The target is a FabA-like domain protein from Prevotella amnii.

Target sequence: MQLKNNLYTIVEKSITEPPCSFTIALNKAHIIYQAHFPGEPITPGVCIVQIGKELLEEYLEDYFSIKLALEIVKVKNVKFISIISPIDASRVEYKIKKLDVLEDFLRVKAQIEVSASGELKCKMSLELRKQC

Starting minibinder sequence: QSLEEIIKLMSKSEKEELLEELEELMILEKKILKKMEDVTFGPSKFYKKAKKAADDDDDDDDDDDKISKIAMRPFFFPYEALKRIKRIIEQQ

Backbone model:
């Protein structure tokens, strides 16, 4: 499943050694925002996590020239500090704070912070593995 | 505009594509939830409003911590909302 170019688009990248970042734009017209919730659109937490995985795939391709599909093995120390709504902030920053690529890209660990309008919205640690 | 009215205006092919997206997202939620450890929730604008309404009470023993967790979970884990959208599409 891929949310890229459906729920969000990438509008800016800073592809360096961590800390590095992506800026995305949320699609406020997406039907999920009508259901979740009418009059007050809120980005699902599982989408916030999935976007993090998709941006890590993007980072590995851009920085390491390695096209990988990753599978989430564990989501640790997740804190949903406050909601992310496309009405309040059209742009969201995903900062990769720390990245460990292990076992020749078979395993990836990342610490990610998600911010909007200069405010921290979510923190998470992802453990991923190469799919297939 | 009601959710049913918004969906009614969609073409048949748009509804079919949306059904596929909803099904994939529901699968994603189940998959991610199985991999989630230590989840916490912080205060939010919407969350603070719900808490304030509960504290607006005349006579009770509200537990802020309990209300917070109950109120916040659907905002981040929307499986039931997705199921509702799917049902509406299928009934039209």
């Amino acid at each position: 499943m891929q949310l890229k170019n459906n729920l969000y688009t990438i509008v800016e990248k800073s592809i360096t050694e961590p800390p590095c970042s992506f800026t995305i734009a949320l699609n406020k017209a997406h039907i999920i925002y009508q259901a979740h919730f009418p009059g007050e659109p809120i980005t699902p937490g599982v989408c916030i996590v999935q976007i993090g995985k998709e941006l890590l795939e993007e980072y590995l391709e851009d920085y390491f020239s390695i096209k990988l599909a990753l599978e989430i093995v564990k989501v640790k120390n997740v804190k949903f500090i406050s909601i992310i709504s496309p009405i309040d902030a059209s742009r969201v920053e995903y900062k990769i704070k720390k990245l460990d690529v292990l076992e020749d890209f078979l395993r990836v660990k990342a610490q990610i912070e998600v911010s909007a309008s200069g405010e921290l919205k979510c923190k998470m640690s992802l453990e991923l593995r190469k799919q297939c | 505009q009601s959710l049913e009215e918004i969906i009614k205006l969609m073409s048949k092919s748009e509804k079919e594509e949306l059904l596929e997206e909803l099904e994939e997202l529901m699968i994603l939620e189940k998959k991610i939830l199985k991999k989630m450890e230590d989840v916490t929730f912080g205060p939010s604008k919407f969350y603070k409003k719900a808490k304030k309404a509960a504290d607006d009470d005349d006579d009770d023993d509200d537990d802020d911590d309990k209300i917070s967790k109950i109120a916040m979970r659907p905002f981040f884990f929307p499986y039931e909302a997705l199921k509702r959208i799917k049902r509406i599409i299928e009934q039209q």

All structures and binding outcomes here are computed predictions, and none has been tested by experiment.

The first round makes two mutations in the binder, I32T and F76E, which together are expected to lower affinity for the target. The smaller, polar threonine keeps contact with target V46 and V49 but loses I72. Binder F76 lies against target G45, F80 and I83 and forms backbone hydrogen bonds with G45 and V46; the glutamate gives these up for a backbone hydrogen bond to target H36. Both mutations remove nonpolar surface from a hydrophobic interface, a plausible cost that cannot be divided between them. The starting design remains the baseline.

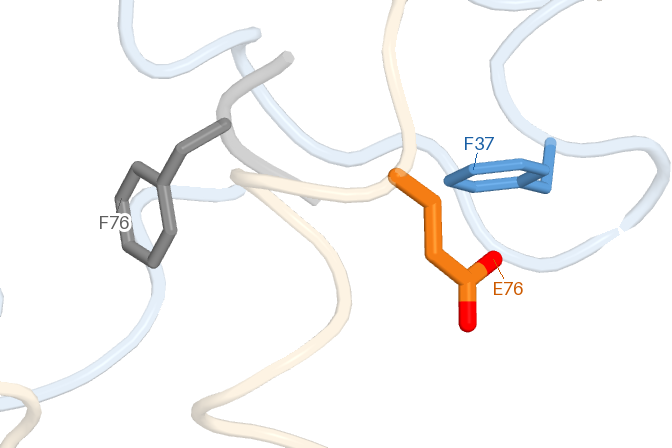
F76E near target F37, with the old binder laid onto the new pose; in all close-ups the old side chain is gray, the new one orange and the target's residues blue. Only one of the repeated predictions is pictured each time, with dashes for its possible hydrogen bonds; the text follows the consensus of the predictions, so the two can differ.

S44D probably leaves the binder holding the target just as tightly, according to the model. This loop position touches target S82 as either serine or aspartate, so it seems able to accommodate a charge. The mutation is not kept.

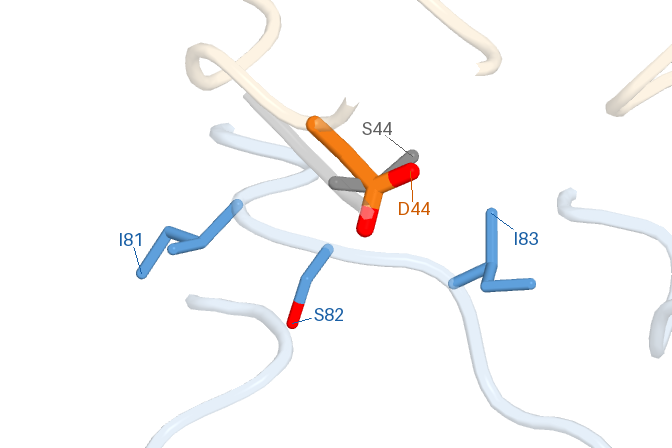
S44D with target I81, S82 and I83.

Predicted affinity for the L28F variant goes down. In the binder's second helix, L28 rests against target M1 and Q50, and phenylalanine reaches V46 and I72 as well. The added contacts do not explain the loss, though the rigid ring may fit less comfortably than leucine. The baseline keeps L28.

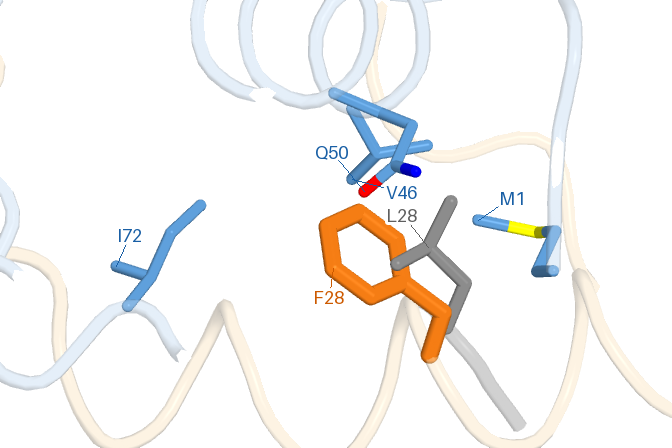
L28F with target M1, V46, Q50 and I72.

Taken on its own, M36L appears binding-neutral in the prediction. The methionine, in the loop after the second helix, spans target V75 and F80, whereas the shorter leucine retains only V75. Small gains elsewhere, such as binder E37 meeting target K76, may compensate. Methionine stays.

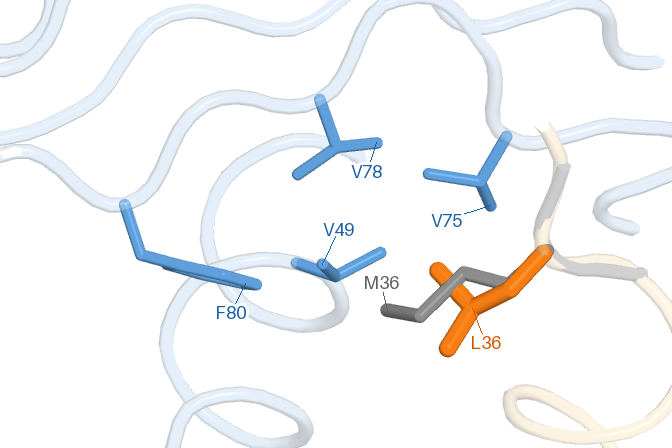
M36L with target V49, V75, V78 and F80.

A81I brings no predicted change from the baseline. In the fifth helix, alanine only grazes target A35, while isoleucine settles against A35 and H36. However, binder F76 loses its backbone hydrogen bond to target G45 and binder F75 changes partners, so gains and losses may cancel. The mutation is set aside.

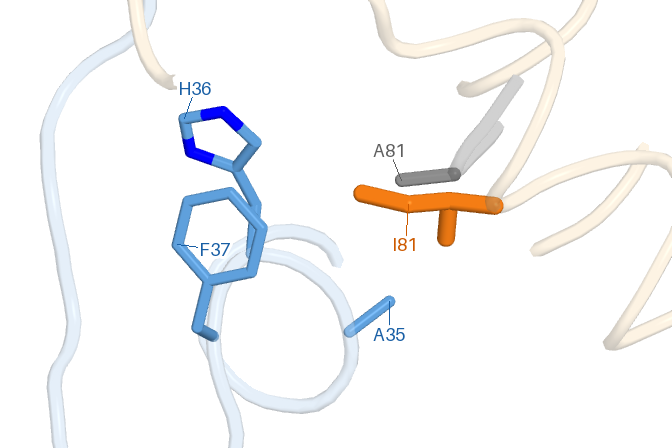
A81I with target A35, H36 and F37.

K31E is expected to leave affinity intact. Neither side chain makes lasting contact with the target from this point on the second helix, which may be why reversing the charge matters so little. The baseline is unchanged.

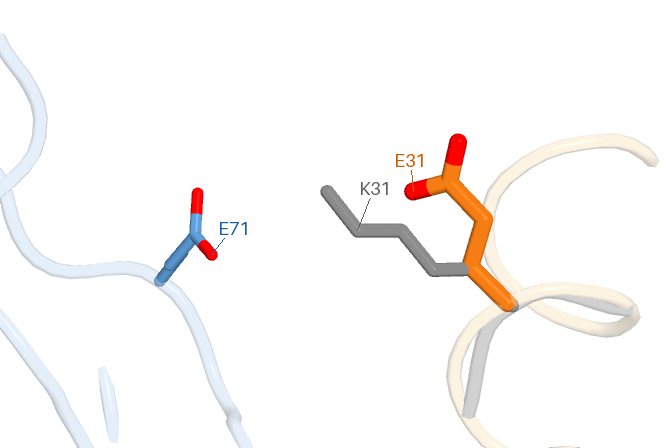
K31E with target E71.

In the model, E29I probably leaves the binder gripping the target more tightly. Both residues contact target V46 from the second helix, but isoleucine offers that valine a wholly nonpolar partner. The likely benefit is that a carboxylate no longer has to shed water beside a hydrophobic patch. New contacts also form between binder I32 and target Q50, binder M36 and target V78, and binder I85 and target I31. E29I joins the baseline.

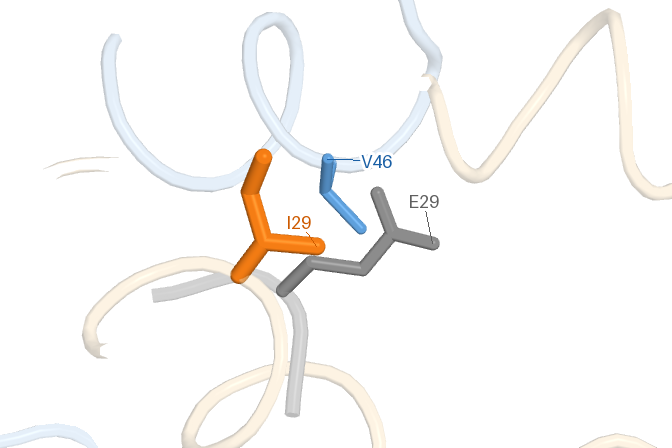
E29I with target V46.

Predicted affinity for the F75M variant stays about the same. In the fourth helix, methionine preserves the contact with target I42 and the backbone hydrogen bond to G45, and also reaches F37. A flexible hydrophobic chain evidently can stand in for the ring, but without an advantage it is not adopted.

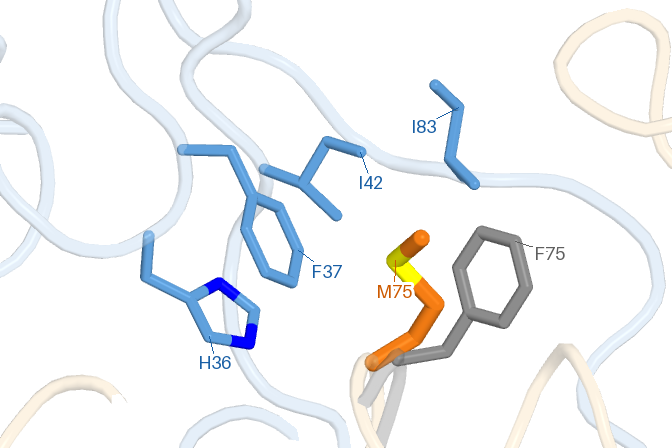
F75M with target H36, F37, I42 and I83.

Taken on its own, I32D is predicted to disfavor binding. Binder I32 nestles among target V46, V49, Q50 and I72, whereas aspartate merely brushes the last two. Binder M36 also slips off target V78 and F80. A short, charged side chain is a poor match for this largely nonpolar site, consistent with the earlier round that included threonine here. Isoleucine is retained.

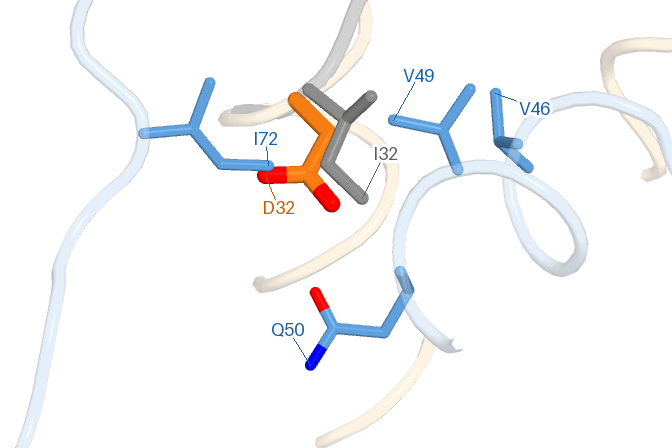
I32D with target V46, V49, Q50 and I72.

The pair P43D and F46E gives a predicted improvement on the baseline. Loop position 43 only skims target I81 before and after, and position 46, in the third helix, keeps its contact with target I83. The new interaction lies nearby, where binder T40 gains a hydrogen bond to the backbone of target V78. The acidic residues may help this segment settle against the target's strand, but the contacts do not show how, or which mutation matters. Both are carried forward.

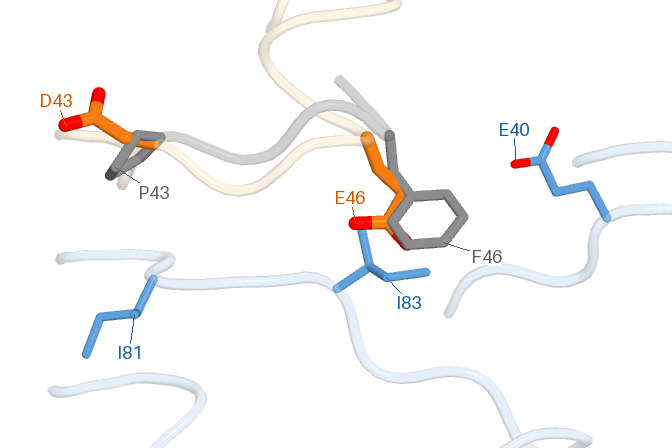
F46E and P43D with target E40, I81 and I83.

E21M is expected to leave affinity much as it is. The glutamate, in the second helix, makes only glancing contact with target M1 and N6, while methionine lies against M1 and H30. This additional packing may be too peripheral to matter, and it is not kept.

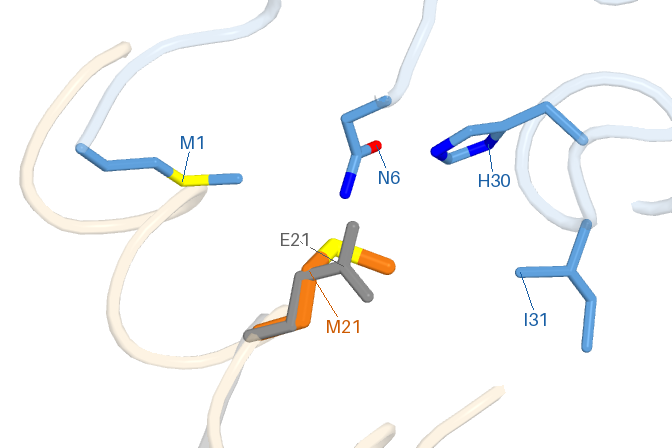
E21M with target M1, N6, H30 and I31.

With S2N, the modelled binder probably holds the target just as tightly. One small polar residue replaces another at the start of the first helix, and neither engages the target steadily. Serine stays.

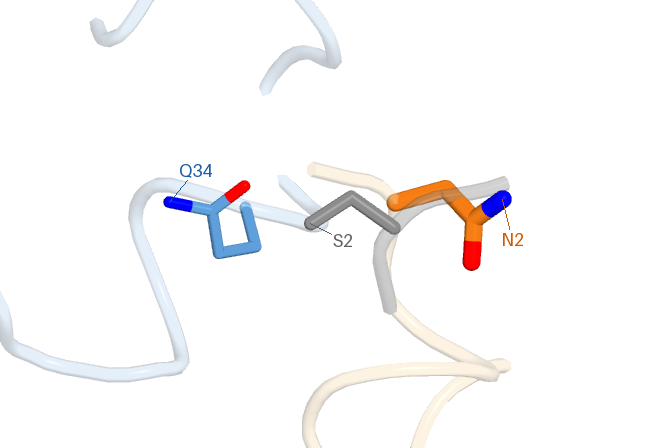
S2N with target Q34.

Predicted affinity for the A53Y and F77L double variant is essentially unchanged. Position 53, in the third helix, stays clear of the target with either residue. Loop residue F77 has no persistent contact in the current baseline, and leucine only just reaches target V46. Little changes at the interface, and neither mutation is retained.

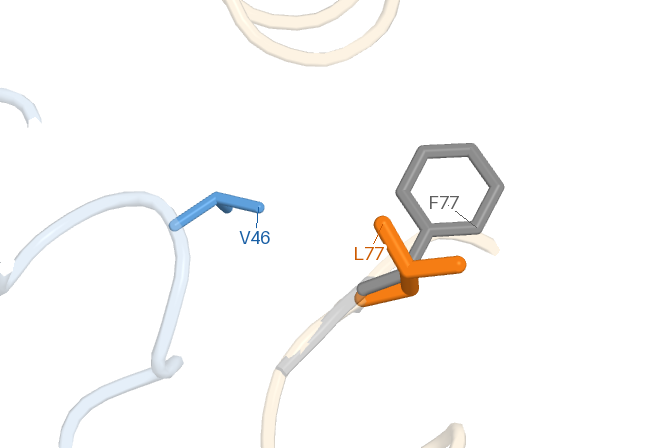
F77L with target V46.

Taken together, E21Q and E37W appear to disfavor binding in the model. Glutamine makes the same faint contacts with target M1 and N6 as the glutamate it replaces. Tryptophan at loop position 37 lies along target K74 and K76, but forfeits the salt bridge to K74 and the backbone hydrogen bond to N77. Binder D38 picks up a backbone bond to target N77, while binder T40 loses the hydrogen bond it had gained to target V78. The missing charge pair is a plausible cause, although E37W is not tested alone. The baseline stands.

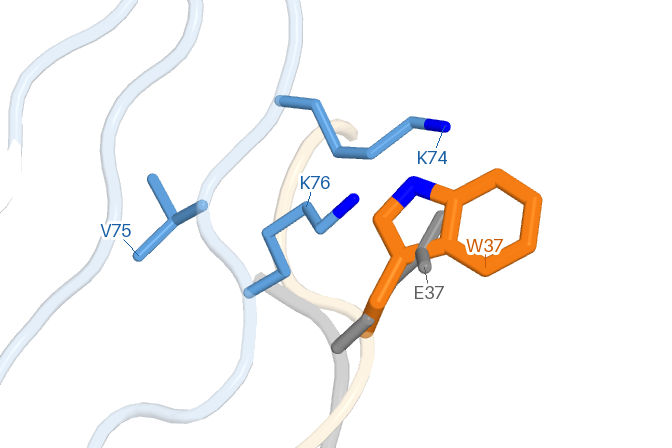
E37W with target K74, V75 and K76.

Combining D38E with P74F produces a large predicted regression from the baseline. The glutamate, in the loop before the binder's strand, gains a backbone hydrogen bond to target V78. In the fourth helix, P74 contacts target F37 and hydrogen-bonds through its backbone to H36; phenylalanine instead meets I42 and I83 and bonds to the backbone of G45. Hydrogen bonds from binder F76 to target V46 and from binder T40 to target V78 disappear, as does the contact of binder M36 with target F80. This suggests a displaced helix and a disturbed strand, though either mutation could contribute. Both are discarded.

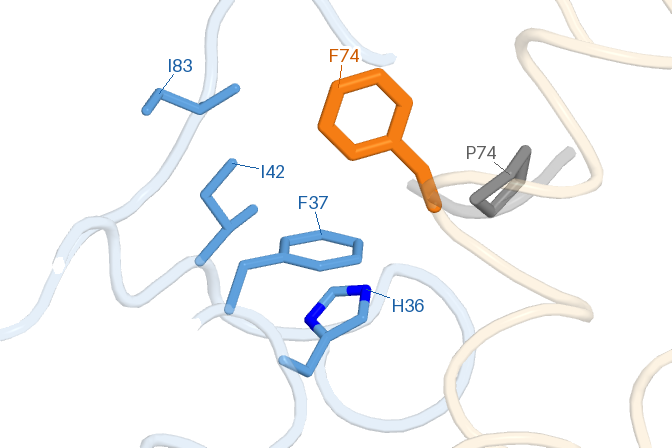
P74F with target H36, F37, I42 and I83.

L25R and L82H together are expected to lower affinity sharply. In the baseline, L25 in the second helix touches target M1, and L82 in the fifth touches target I32. The variant cannot be placed reliably on the target, so its contacts are unknown. Replacing these leucines with charged or polar residues could disrupt the interface, the binder's own fold, or both. The leucines stay.

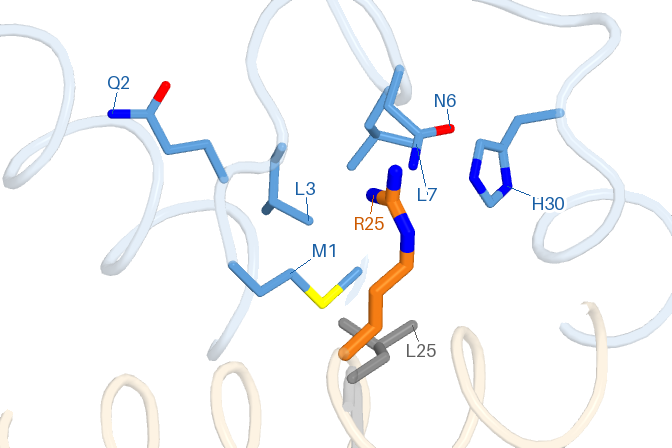
L25R with target M1, Q2, L3, N6, L7 and H30, the variant laid onto the earlier design's pose.

Modelling suggests that P74E with F75W probably leaves the binder attached less tightly. Glutamate keeps the backbone hydrogen bond to target H36 but loses the proline's contact with F37. Tryptophan reaches target F37 while preserving the contacts with I42, I83 and G45. With so much retained, the contacts explain little; the loss of proline's rigidity or the bulk of tryptophan may be responsible. Neither mutation is kept.

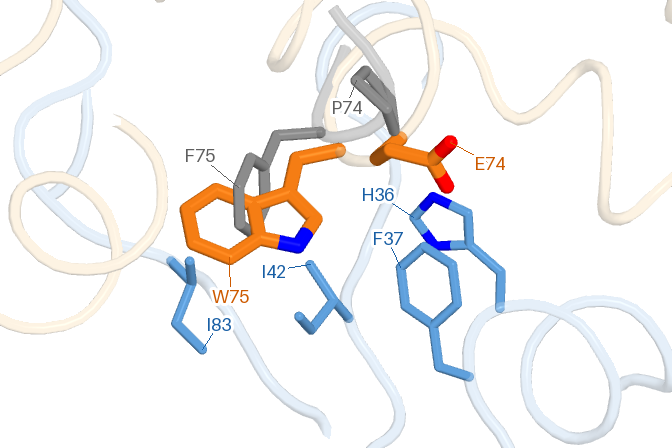
F75W and P74E with target H36, F37, I42 and I83.

Predicted affinity for the Y47R and P74A variant falls steeply. From the third helix, Y47 covers target F80, I81, S82 and I83, while arginine finds no stable partner. Alanine at position 74 retains only a light touch on target H36 and F37, and binder F75 loses its backbone hydrogen bond to target G45. Binder S44 also leaves target S82, and the extra bond from binder T40 to target V78 is lost. Removing a broad aromatic contact and a rigid proline could each contribute, and the baseline keeps both residues.

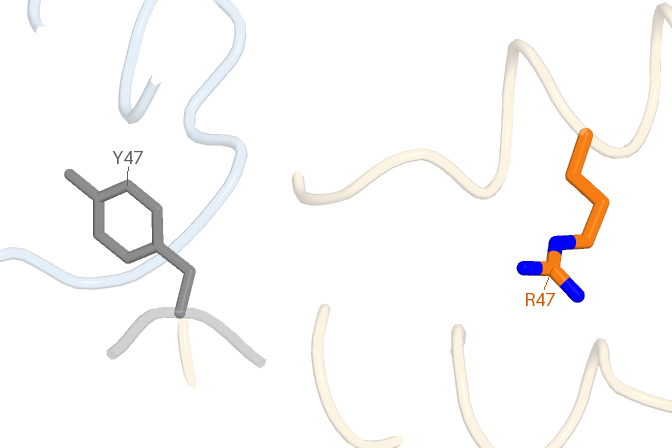
Y47R, with the old binder laid onto the new pose and no target residue close enough to be drawn.

The best design overall carries E29I, P43D and F46E. It is predicted to bind far better than the starting design, and its interface is modelled with confidence.

Final minibinder sequence: QSLEEIIKLMSKSEKEELLEELEELMILIKKILKKMEDVTFGDSKEYKKAKKAADDDDDDDDDDDKISKIAMRPFFFPYEALKRIKRIIEQQ

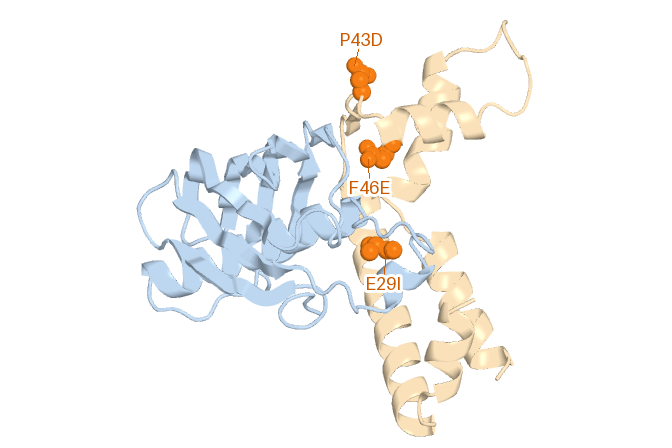
The whole final complex, with the target pale blue, the binder pale orange and the side chains that differ from the start shown as orange spheres.

The predictions favor a binder that meets the target's V46 and V49 with aliphatic side chains, as binder I29 and I32 do, with leucine preferred to phenylalanine at neighboring position 28. Charge at 29 or 32 is best avoided. The favored design also pairs its backbone with target V75, N77, V78 and F80 through binder residues 35 to 42, supported by hydrophobic M36 and a salt bridge from binder E37 to target K74. Acidic residues at binder positions 43 and 46 are favored as a pair.

Binder Y47 supplies an aromatic cover for target F80 to I83, while binder P74, F75 and F76 fit against target H36, F37, I42 and G45, with methionine an acceptable alternative at 75. Every variant lacking P74 is predicted to bind less well, as are those that put polar or charged residues at binder L25, Y47, F76 or L82, or tryptophan at E37. Each of these carries a second mutation, so the case for preserving any one position is suggestive only. Binder positions 2, 21, 31, 44, 53 and 77 tolerate change, and adding bulk merely to gain contacts brings no predicted benefit at 21, 28 or 81.